Designing a minibinder against a DUF2249 domain-containing protein

The target is a DUF2249 domain-containing protein from Pseudomonadota.

Target sequence: MSNAASVIDVRTIAPFERHARIFGQLDALAAGQSLQIVNDHDPVPLHMQLEGRAPGQFQWTYLRSGPDLWQIEITKKATAQAEDSCCSGGACCG

Starting binder sequence: SWEEALKRYPIEEVVGLMLGEVIEMMLKRGIRREKAIRRVLNAFLRELPRMARRGGVSRRRSRRIMRVAREMAPEIVEMITKAQ

In silico complex, binder last:
């Protein structure tokens, strides 16, 4: 029925549960499908974790950039890009 | 790196994501009994201050990091053992 992206409001989720909720849904996405994250600040550590775990596989788009409400759309790409694989294992690539 | 993140970003967010990875590893390896979970979490708690030191995190911020991590650990034990 709905073509709208799933929305996870992390403001109500314990910090250690956010990983499972977010990556559980991201792992289930088909190419072109999206997950939206709602937060009260820019979730930079999550962005870094995602790029370290799955480099080039997702598109990160800010739908809102604060100051009070941050909304990010994470879209599964149709073709995984591994062009920058200098860091594997979840660390930030610089 | 987690060492850089521990220095720069909100403590609860960073520690939470680090523990989220630990939880994922435990679940994938079938680690679900309380004693085994506590052993893994205690190893994390021993390594975390070393990571903070390597990242140049101040003593005051390192103490806050450890307080946050220690508060989360029992919640994680309960969550995994209750989820069955």
């Amino acid at each position: 029925m709905s073509n709208a992206a799933s929305v996870i409001d992390v403001r109500t989720i314990a910090p250690f549960e956010r990983h499972a909720r977010i990556f559980g849904q991201l792992d289930a996405l088909a190419a072109g499908q999206s997950l939206q994250i709602v937060n009260d600040h820019d979730p930079v550590p999550l962005h870094m974790q995602l790029e370290g775990r799955a480099p080039g596989q997702f598109q990160w788009t800010y739908l809102r950039s604060g100051p009070d409400l941050w909304q990010i759309e994470i879209t599964k790409k149709a073709t995984a890009q591994a062009e920058d694989s200098c860091c594997s294992g979840g660390a930030c690539c610089g | 790196s987690w060492e850089e993140a521990l220095k720069r970003y909100p403590i609860e967010e960073v520690v939470g994501l680090m523990l989220g990875e630990v939880i994922e590893m435990m679940l994938k390896r079938g680690i679900r009994r309380e004693k085994a979970i506590r052993r893994v979490l205690n190893a994390f708690l021993r390594e975390l201050p070393r990571m903070a030191r390597r990242g140049g995190v101040s003593r005051r911020r390192s103490r806050r990091i450890m307080r946050v991590a220690r508060e989360m650990a029992p919640e994680i034990v309960e969550m995994i053992t209750k989820a069955q």

Every structure and binding outcome here comes from prediction rather than measurement.

The first design changes the binder's Y to N at position 9 and M to K at position 79. My guess, from the prediction, is that binding is about unchanged, so the starting sequence remains the incumbent. In the loop, Y9 rests against the target's V44 and P45, while the smaller N9 reaches only P45. In helix 4, K79 keeps methionine's contacts with the target's F16 and E17, as another long side chain might. The binder's P10 settles against the target's H41 and its E24 loses a hydrogen bond to the target's H19, so small gains and losses may cancel.

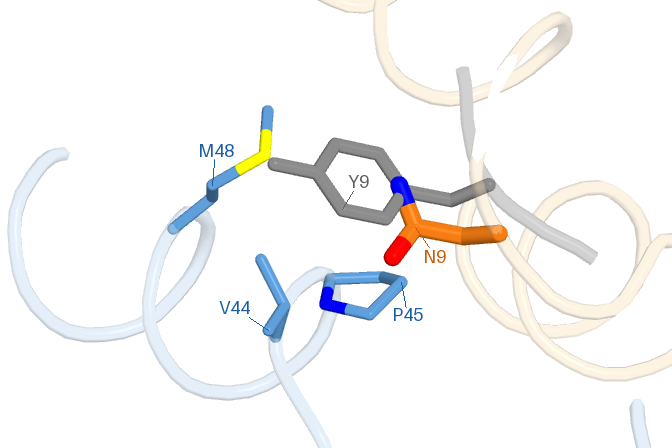
Y to N at position 9 near the target's V44, P45 and M48, with the old side chain gray, the new one orange and target residues blue. Dashes in these pictures mark polar contacts in a single prediction; a bond that most other predictions lack is treated as absent in the text.

Next come E to V at position 13, L to H at 17 and E to A at 21, all in helix 2. What this variant does to predicted binding, relative to the incumbent, is reduce it sharply. No reliable pose emerges. In the incumbent, E13 and E21 hydrogen-bond to the target's H41 and Q49 respectively, and L17 nestles against its P45, L46 and Q49. Valine and alanine cannot make those side-chain bonds and histidine is more polar than leucine, so any of them could contribute.

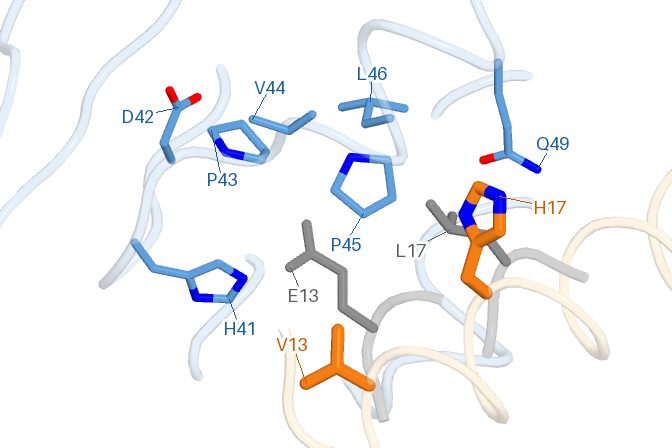
L to H at position 17 and E to V at 13, with the target's H41, P45, L46 and Q49.

On the matter of Y to F at position 9 with L to R at 17, predicted binding suffers badly, and again the binder cannot be placed with confidence. Phenylalanine keeps the ring that lay against the target's V44 and P45. I suspect the arginine more, since it brings a charge to the nonpolar surface of the target's P45 and L46.

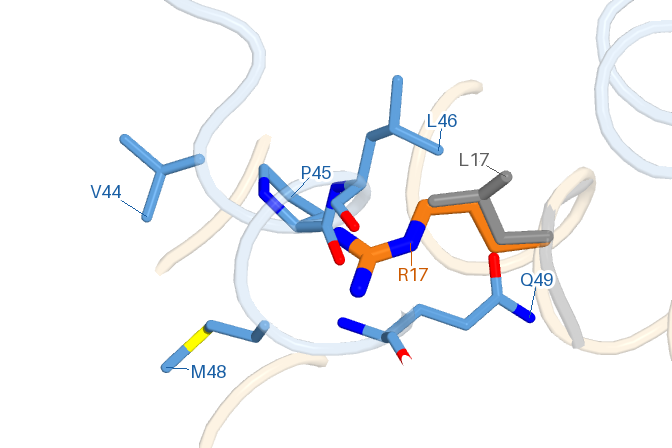
L to R at position 17, laid onto the earlier design's pose, near the target's P45, L46 and Q49.

My reading of the prediction is that E to Y at position 13 with I to V at 76 weakens binding greatly. Y13 lies against the target's H41, P43 and P45 but loses glutamate's hydrogen bond to H41. The binder's P10 gains contact with that histidine, while its V14 comes off the target's P45. In helix 4, V76 still touches the target's F16. A bulky ring may be a poor replacement for the acid at 13.

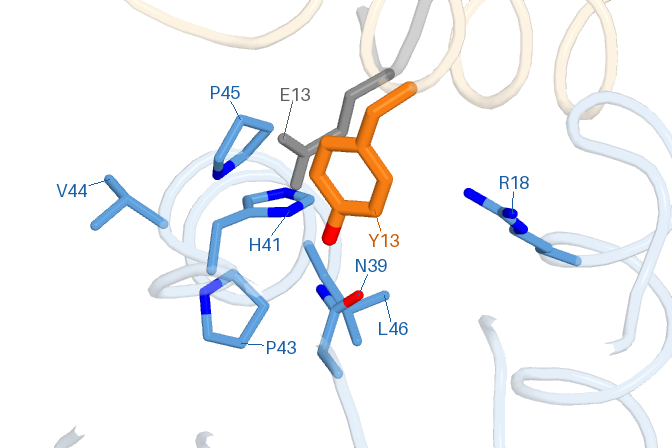
E to Y at position 13, with the target's H41, P43 and P45.

With E to H at position 24 and M to Y at 72, the expected effect on binding is a reduction. In helix 2, E24 has a hydrogen bond to the target's H19 and a salt bridge to its R53, whereas H24 merely leans on H19. Unfavorable approaches also disappear, between the binder's E24 and the target's D27 and between the binder's K28 and the target's R53, apparently without repaying the loss. In helix 4, Y72 meets the target's P15 and F16 as methionine did, though its stiffer ring could also carry a cost.

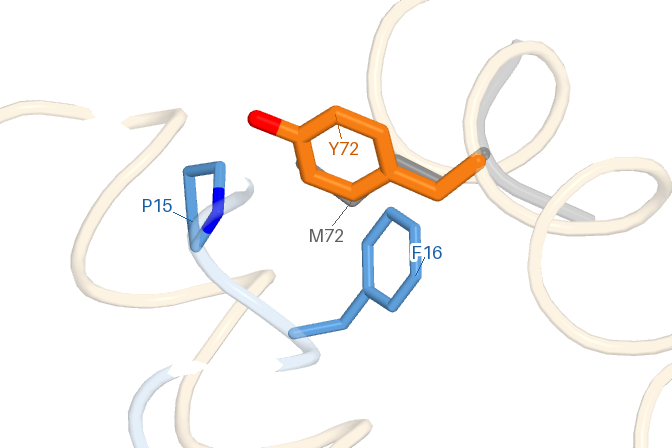
M to Y at position 72 beside the target's P15 and F16.

As for P to R at position 10, R to D at 33 and P to A at 49, predicted binding improves, and this design becomes the incumbent. The loop's P10 only grazes the target's H41, but R10 lies along it and forms a salt bridge with the target's D40. That is the visible gain. Binder positions 33 and 49 have no lasting contact with the target, yet they may help indirectly, since alanine generally suits a helix better than proline.

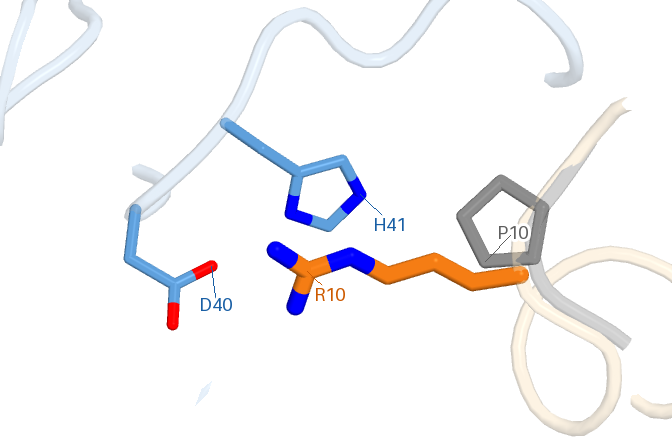
P to R at position 10, with the target's D40 and H41.

I expect from the modelling that E to I at position 13 with E to H at 75 weakens binding severely. I13 keeps contact with the target's P45 but loses its H41 altogether, while H75, in helix 4, stays against the target's F16. This is more evidence that position 13 needs its hydrogen bond, although the design also removes a negative charge at 75.

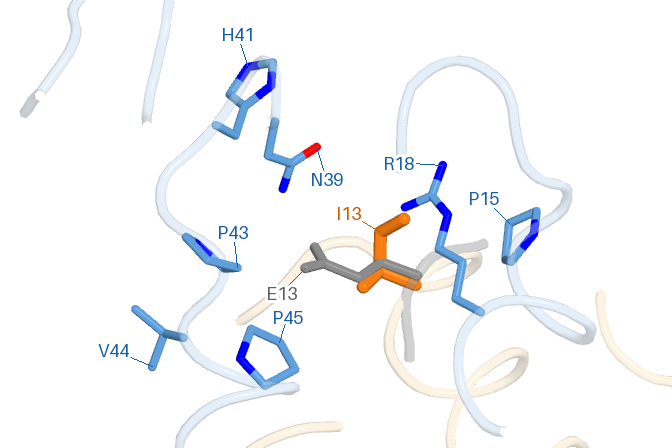
E to I at position 13 among the target's R18, H41 and P45.

What the variant with S to M at position 1, L to V at 17 and I to V at 23 does to computed binding is cut it heavily, leaving no dependable pose. The incumbent's S1 only brushes the target's M48. Its L17 and I23, both in helix 2, meet the target's P45 and L46 patch and F16 respectively, so shortening both plausibly loosens two nonpolar contacts at once.

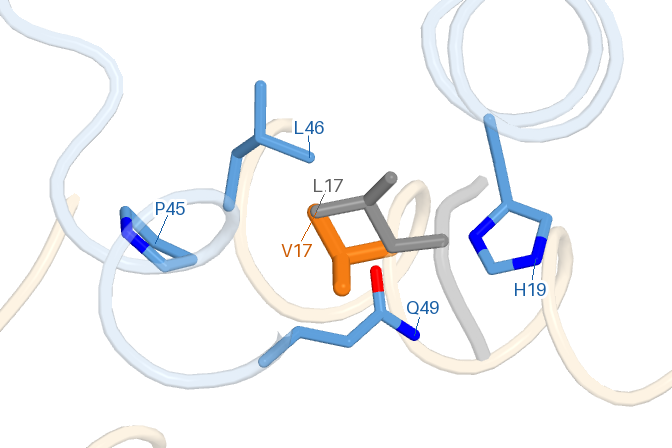
L to V at position 17 near the target's H19, P45, L46 and Q49.

When L to V at position 17 is paired with I to M at 76, predicted binding suffers greatly, and the pose is again uncertain. Methionine replaces a branched side chain against the target's F16 with a flexible one, which may matter. The substitution shared with the previous design, though, is V17, which has less reach than leucine and is less comfortable in a helix.

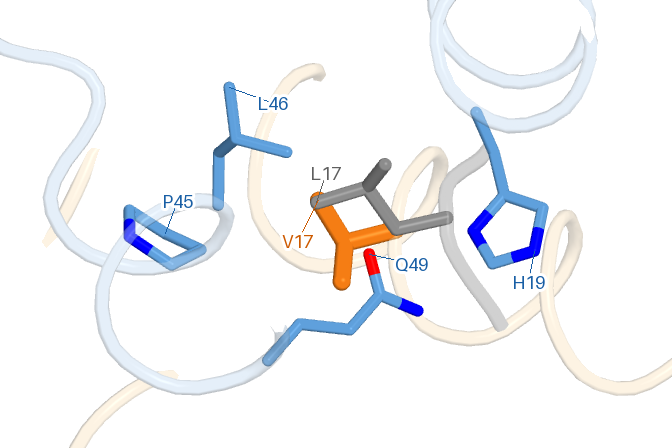
L to V at position 17, with the target's P45, L46 and Q49.

Going by the prediction, L to V at position 17 with E to Q at 21 weakens binding a great deal. Here there is a pose to inspect. V17 holds the target's P45 and Q49, including a backbone hydrogen bond to Q49, but no longer reaches L46, and the binder's Y9 slips off the target's P45. Q21 preserves the hydrogen bond to the target's Q49 and adds contact with its H19, so the shortened residue at 17 looks the likelier cause.

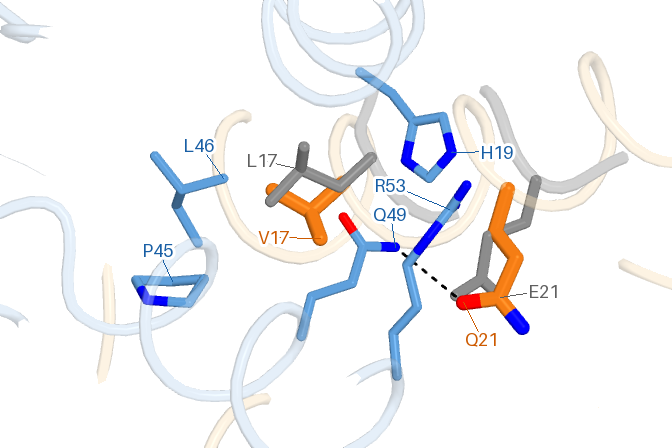
L to V at position 17 and E to Q at 21, with the target's H19, P45, L46 and Q49.

For Y to L at position 9 with I to V at 76, the modelled effect on binding is a reduction. L9 still touches the target's V44 and P45, and V76 still touches its F16. Both side chains are smaller and may fit less snugly, but the contacts themselves do not explain the result.

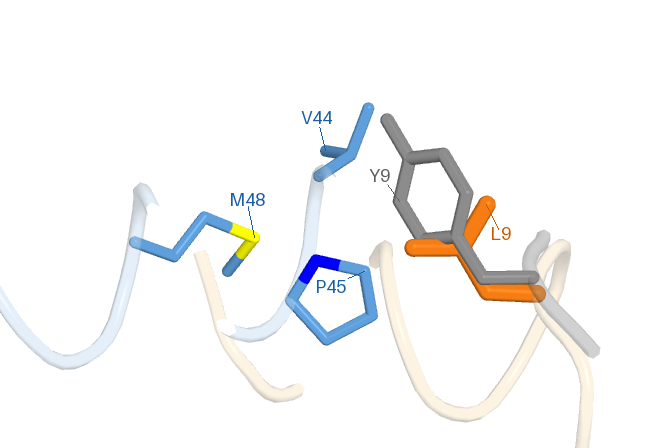
Y to L at position 9 beside the target's V44, P45 and M48.

On the matter of E to D at position 13 with M to L at 66, predicted binding improves, and both substitutions carry forward into a new incumbent. D13 gives up glutamate's packing against the target's H41 and P45, but keeps the hydrogen bond to H41 and gains a salt bridge with the target's R18. The shorter side chain seems to place its carboxylate where it can serve both partners. L66, in helix 4, makes no persistent target contact, though it could help through the fold.

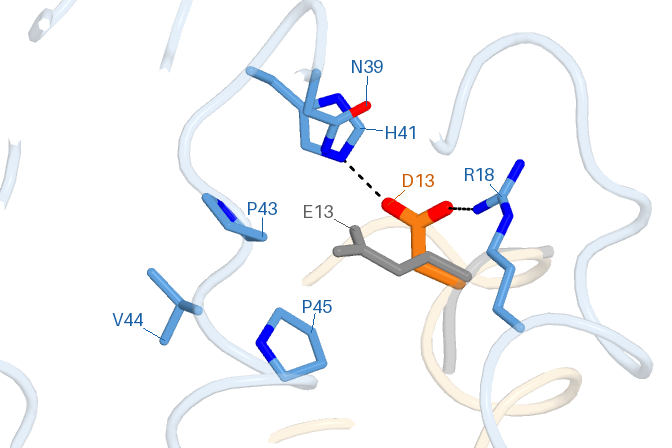
E to D at position 13, with the target's R18, H41 and P45.

My expectation from the modelling is that V to Y at position 14 with E to K at 75 weakens binding drastically. No trustworthy pose is found. In helix 2, V14 sits directly against the target's P45, where a tyrosine may not fit. The charge reversal at 75, beside the target's F16, is another possible cause.

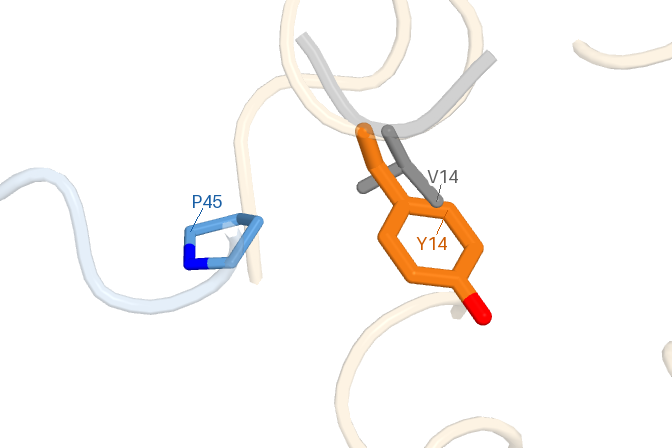
V to Y at position 14 beside the target's P45.

What E to F at position 12 with I to A at 23 does to predicted binding is lower it steeply. In helix 2, F12 makes real contact with the target's P15, which glutamate only skimmed, but A23 no longer holds the target's F16. I infer that the new contact at the edge cannot replace the lost one, although removing the charge at 12 may itself hurt.

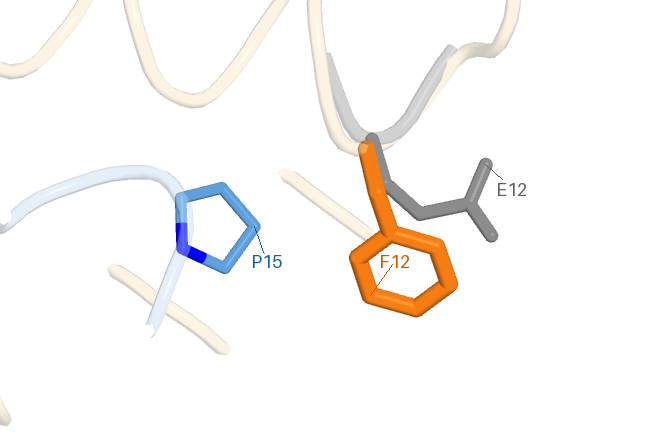
E to F at position 12 beside the target's P15.

In the case of G to K at position 16 with M to I at 72, computed binding suffers heavily, with no convincing placement of the binder. The binder's G16, in helix 2, lightly touches the target's P15 and F16, the same pair that its M72 covers. Glycine may be what allows that close approach. Lysine could crowd it, and branched isoleucine may lack methionine's reach.

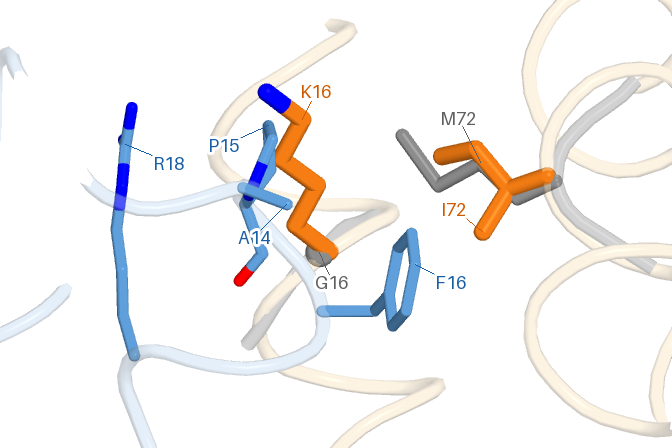
M to I at position 72 and G to K at 16, laid onto the earlier design's pose, near the target's P15 and F16.

My guess, on the computed evidence, is that E to K at position 21 with L to E at 45 strengthens binding, and this design takes over as the incumbent. K21 gives up the hydrogen bond to the target's Q49 and lies against its H19, so that bond appears dispensable. The binder's E45, in helix 3, has no stable target contact. Meanwhile its W2, in helix 1, gains contact with the target's P45 and M48. A small reseating may explain the gain, but I cannot assign it to either substitution.

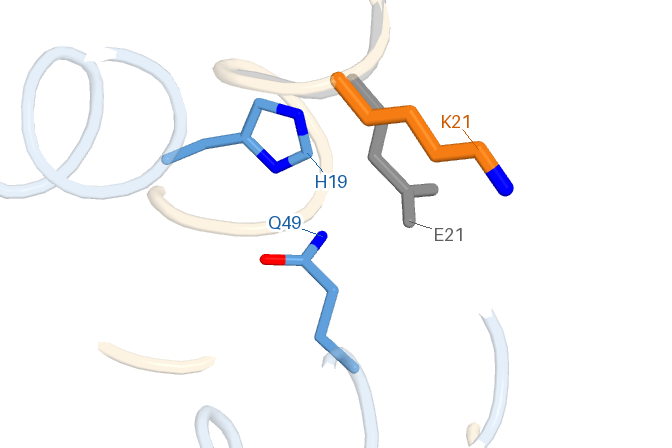
E to K at position 21, with the target's H19 and Q49.

The variant with E to R at position 12 and D to E at 13 is predicted to bind far more weakly than the incumbent. E13 keeps the hydrogen bond to the target's H41 and again rests against H41 and P45, but the salt bridge to the target's R18 is gone. The binder's L17 also leaves the target's H19. This supports aspartate at 13, though R12, now against the target's P15, reverses a charge and may share the responsibility.

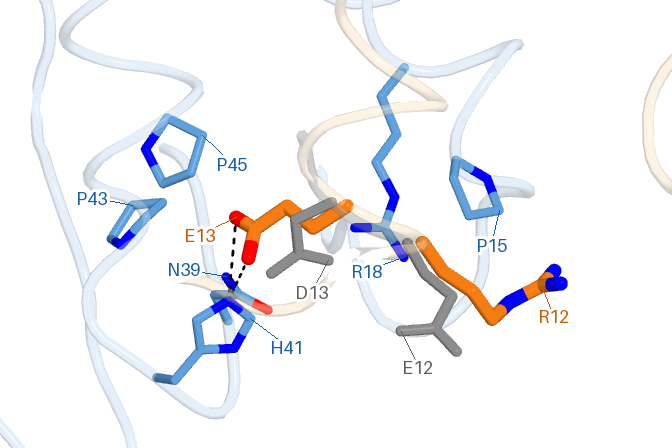
D to E at position 13 and E to R at 12, with the target's P15, R18 and H41.

With R to K at position 10 and E to D at 75, predicted binding is essentially unaffected, and the incumbent stays. By now R10 hydrogen-bonds to the target's H41 and lies against it, with no steady bridge to D40. K10 hardly reaches that histidine, while D75 keeps contact with the target's F16. Both charges are preserved, which may matter more than arginine's particular contacts.

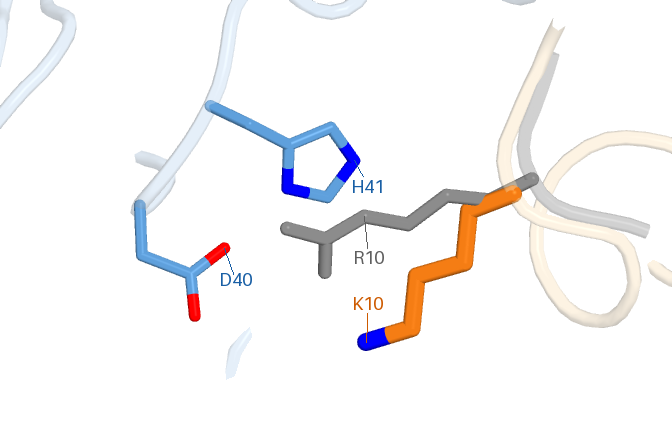
R to K at position 10 near the target's D40 and H41.

I take from the prediction that L to Y at position 17 with M to Q at 79 weakens binding substantially. Y17 keeps the target's P45, L46 and Q49, and trades its H19 for R18 and I22. Q79 stays against the target's F16 and E17 and adds a hydrogen bond to E17. However, the binder's Y9 loses the target's P45, and its K28 comes close to the like charge of the target's R53. The larger ring may shift the binder, so that new contacts come with a poorer fit.

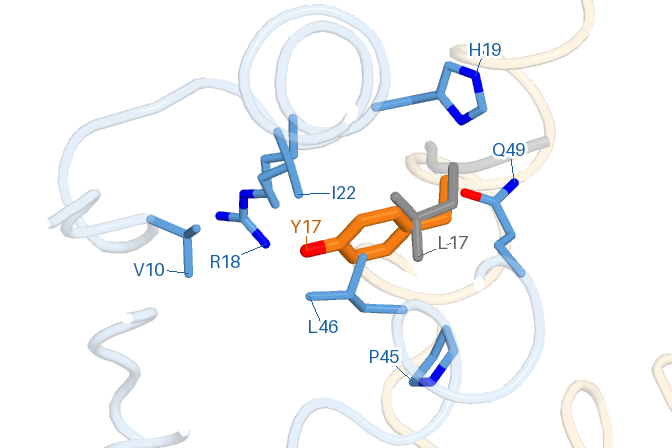
L to Y at position 17 among the target's R18, I22, P45, L46 and Q49.

The best design overall carries P to R at position 10, E to D at 13, E to K at 21, R to D at 33, L to E at 45, P to A at 49 and M to L at 66. It is predicted to bind far better than the starting binder, with a confidently modelled interface.

Final binder sequence: SWEEALKRYRIEDVVGLMLGKVIEMMLKRGIRDEKAIRRVLNAFERELARMARRGGVSRRRSRRILRVAREMAPEIVEMITKAQ

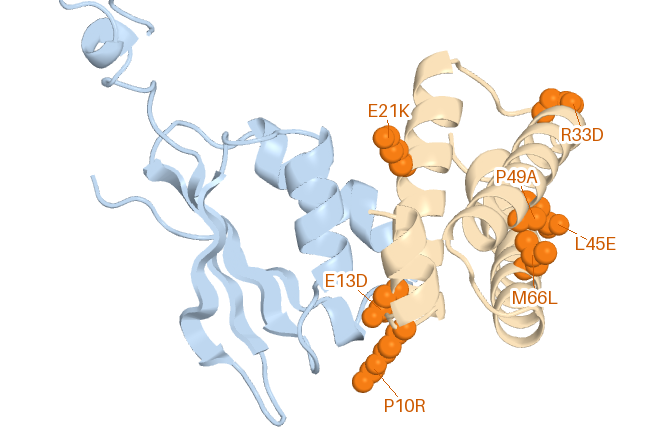
The whole final complex, with the target pale blue, the binder pale orange and side chains that differ from the start as orange spheres.

The predictions favor a binder that fits two nonpolar patches closely. The target's V44 to Q49 stretch is met by the binder's W2, A5, Y9, V14 and L17. Leucine at 17 looks especially important, since every design with a smaller, larger, polar or charged replacement fares far worse, although each has other substitutions too. The target's P15 and F16 patch is met by the binder's I23, M72, E75, I76 and M79. Here the predictions favor full-sized aliphatic side chains at 23 and 76, methionine at 72 and an acid at 75, while 79 tolerates lysine.

Around these patches, they favor aspartate at binder position 13 for the target's R18 and H41, and glutamate at 24 for its H19 and R53. Either arginine or lysine serves at 10, and lysine at 21 sits well against the target's H19. They argue against a nonpolar or aromatic residue at 13 and, more tentatively, against adding bulk at 14 or 16 or giving up the acid at 12.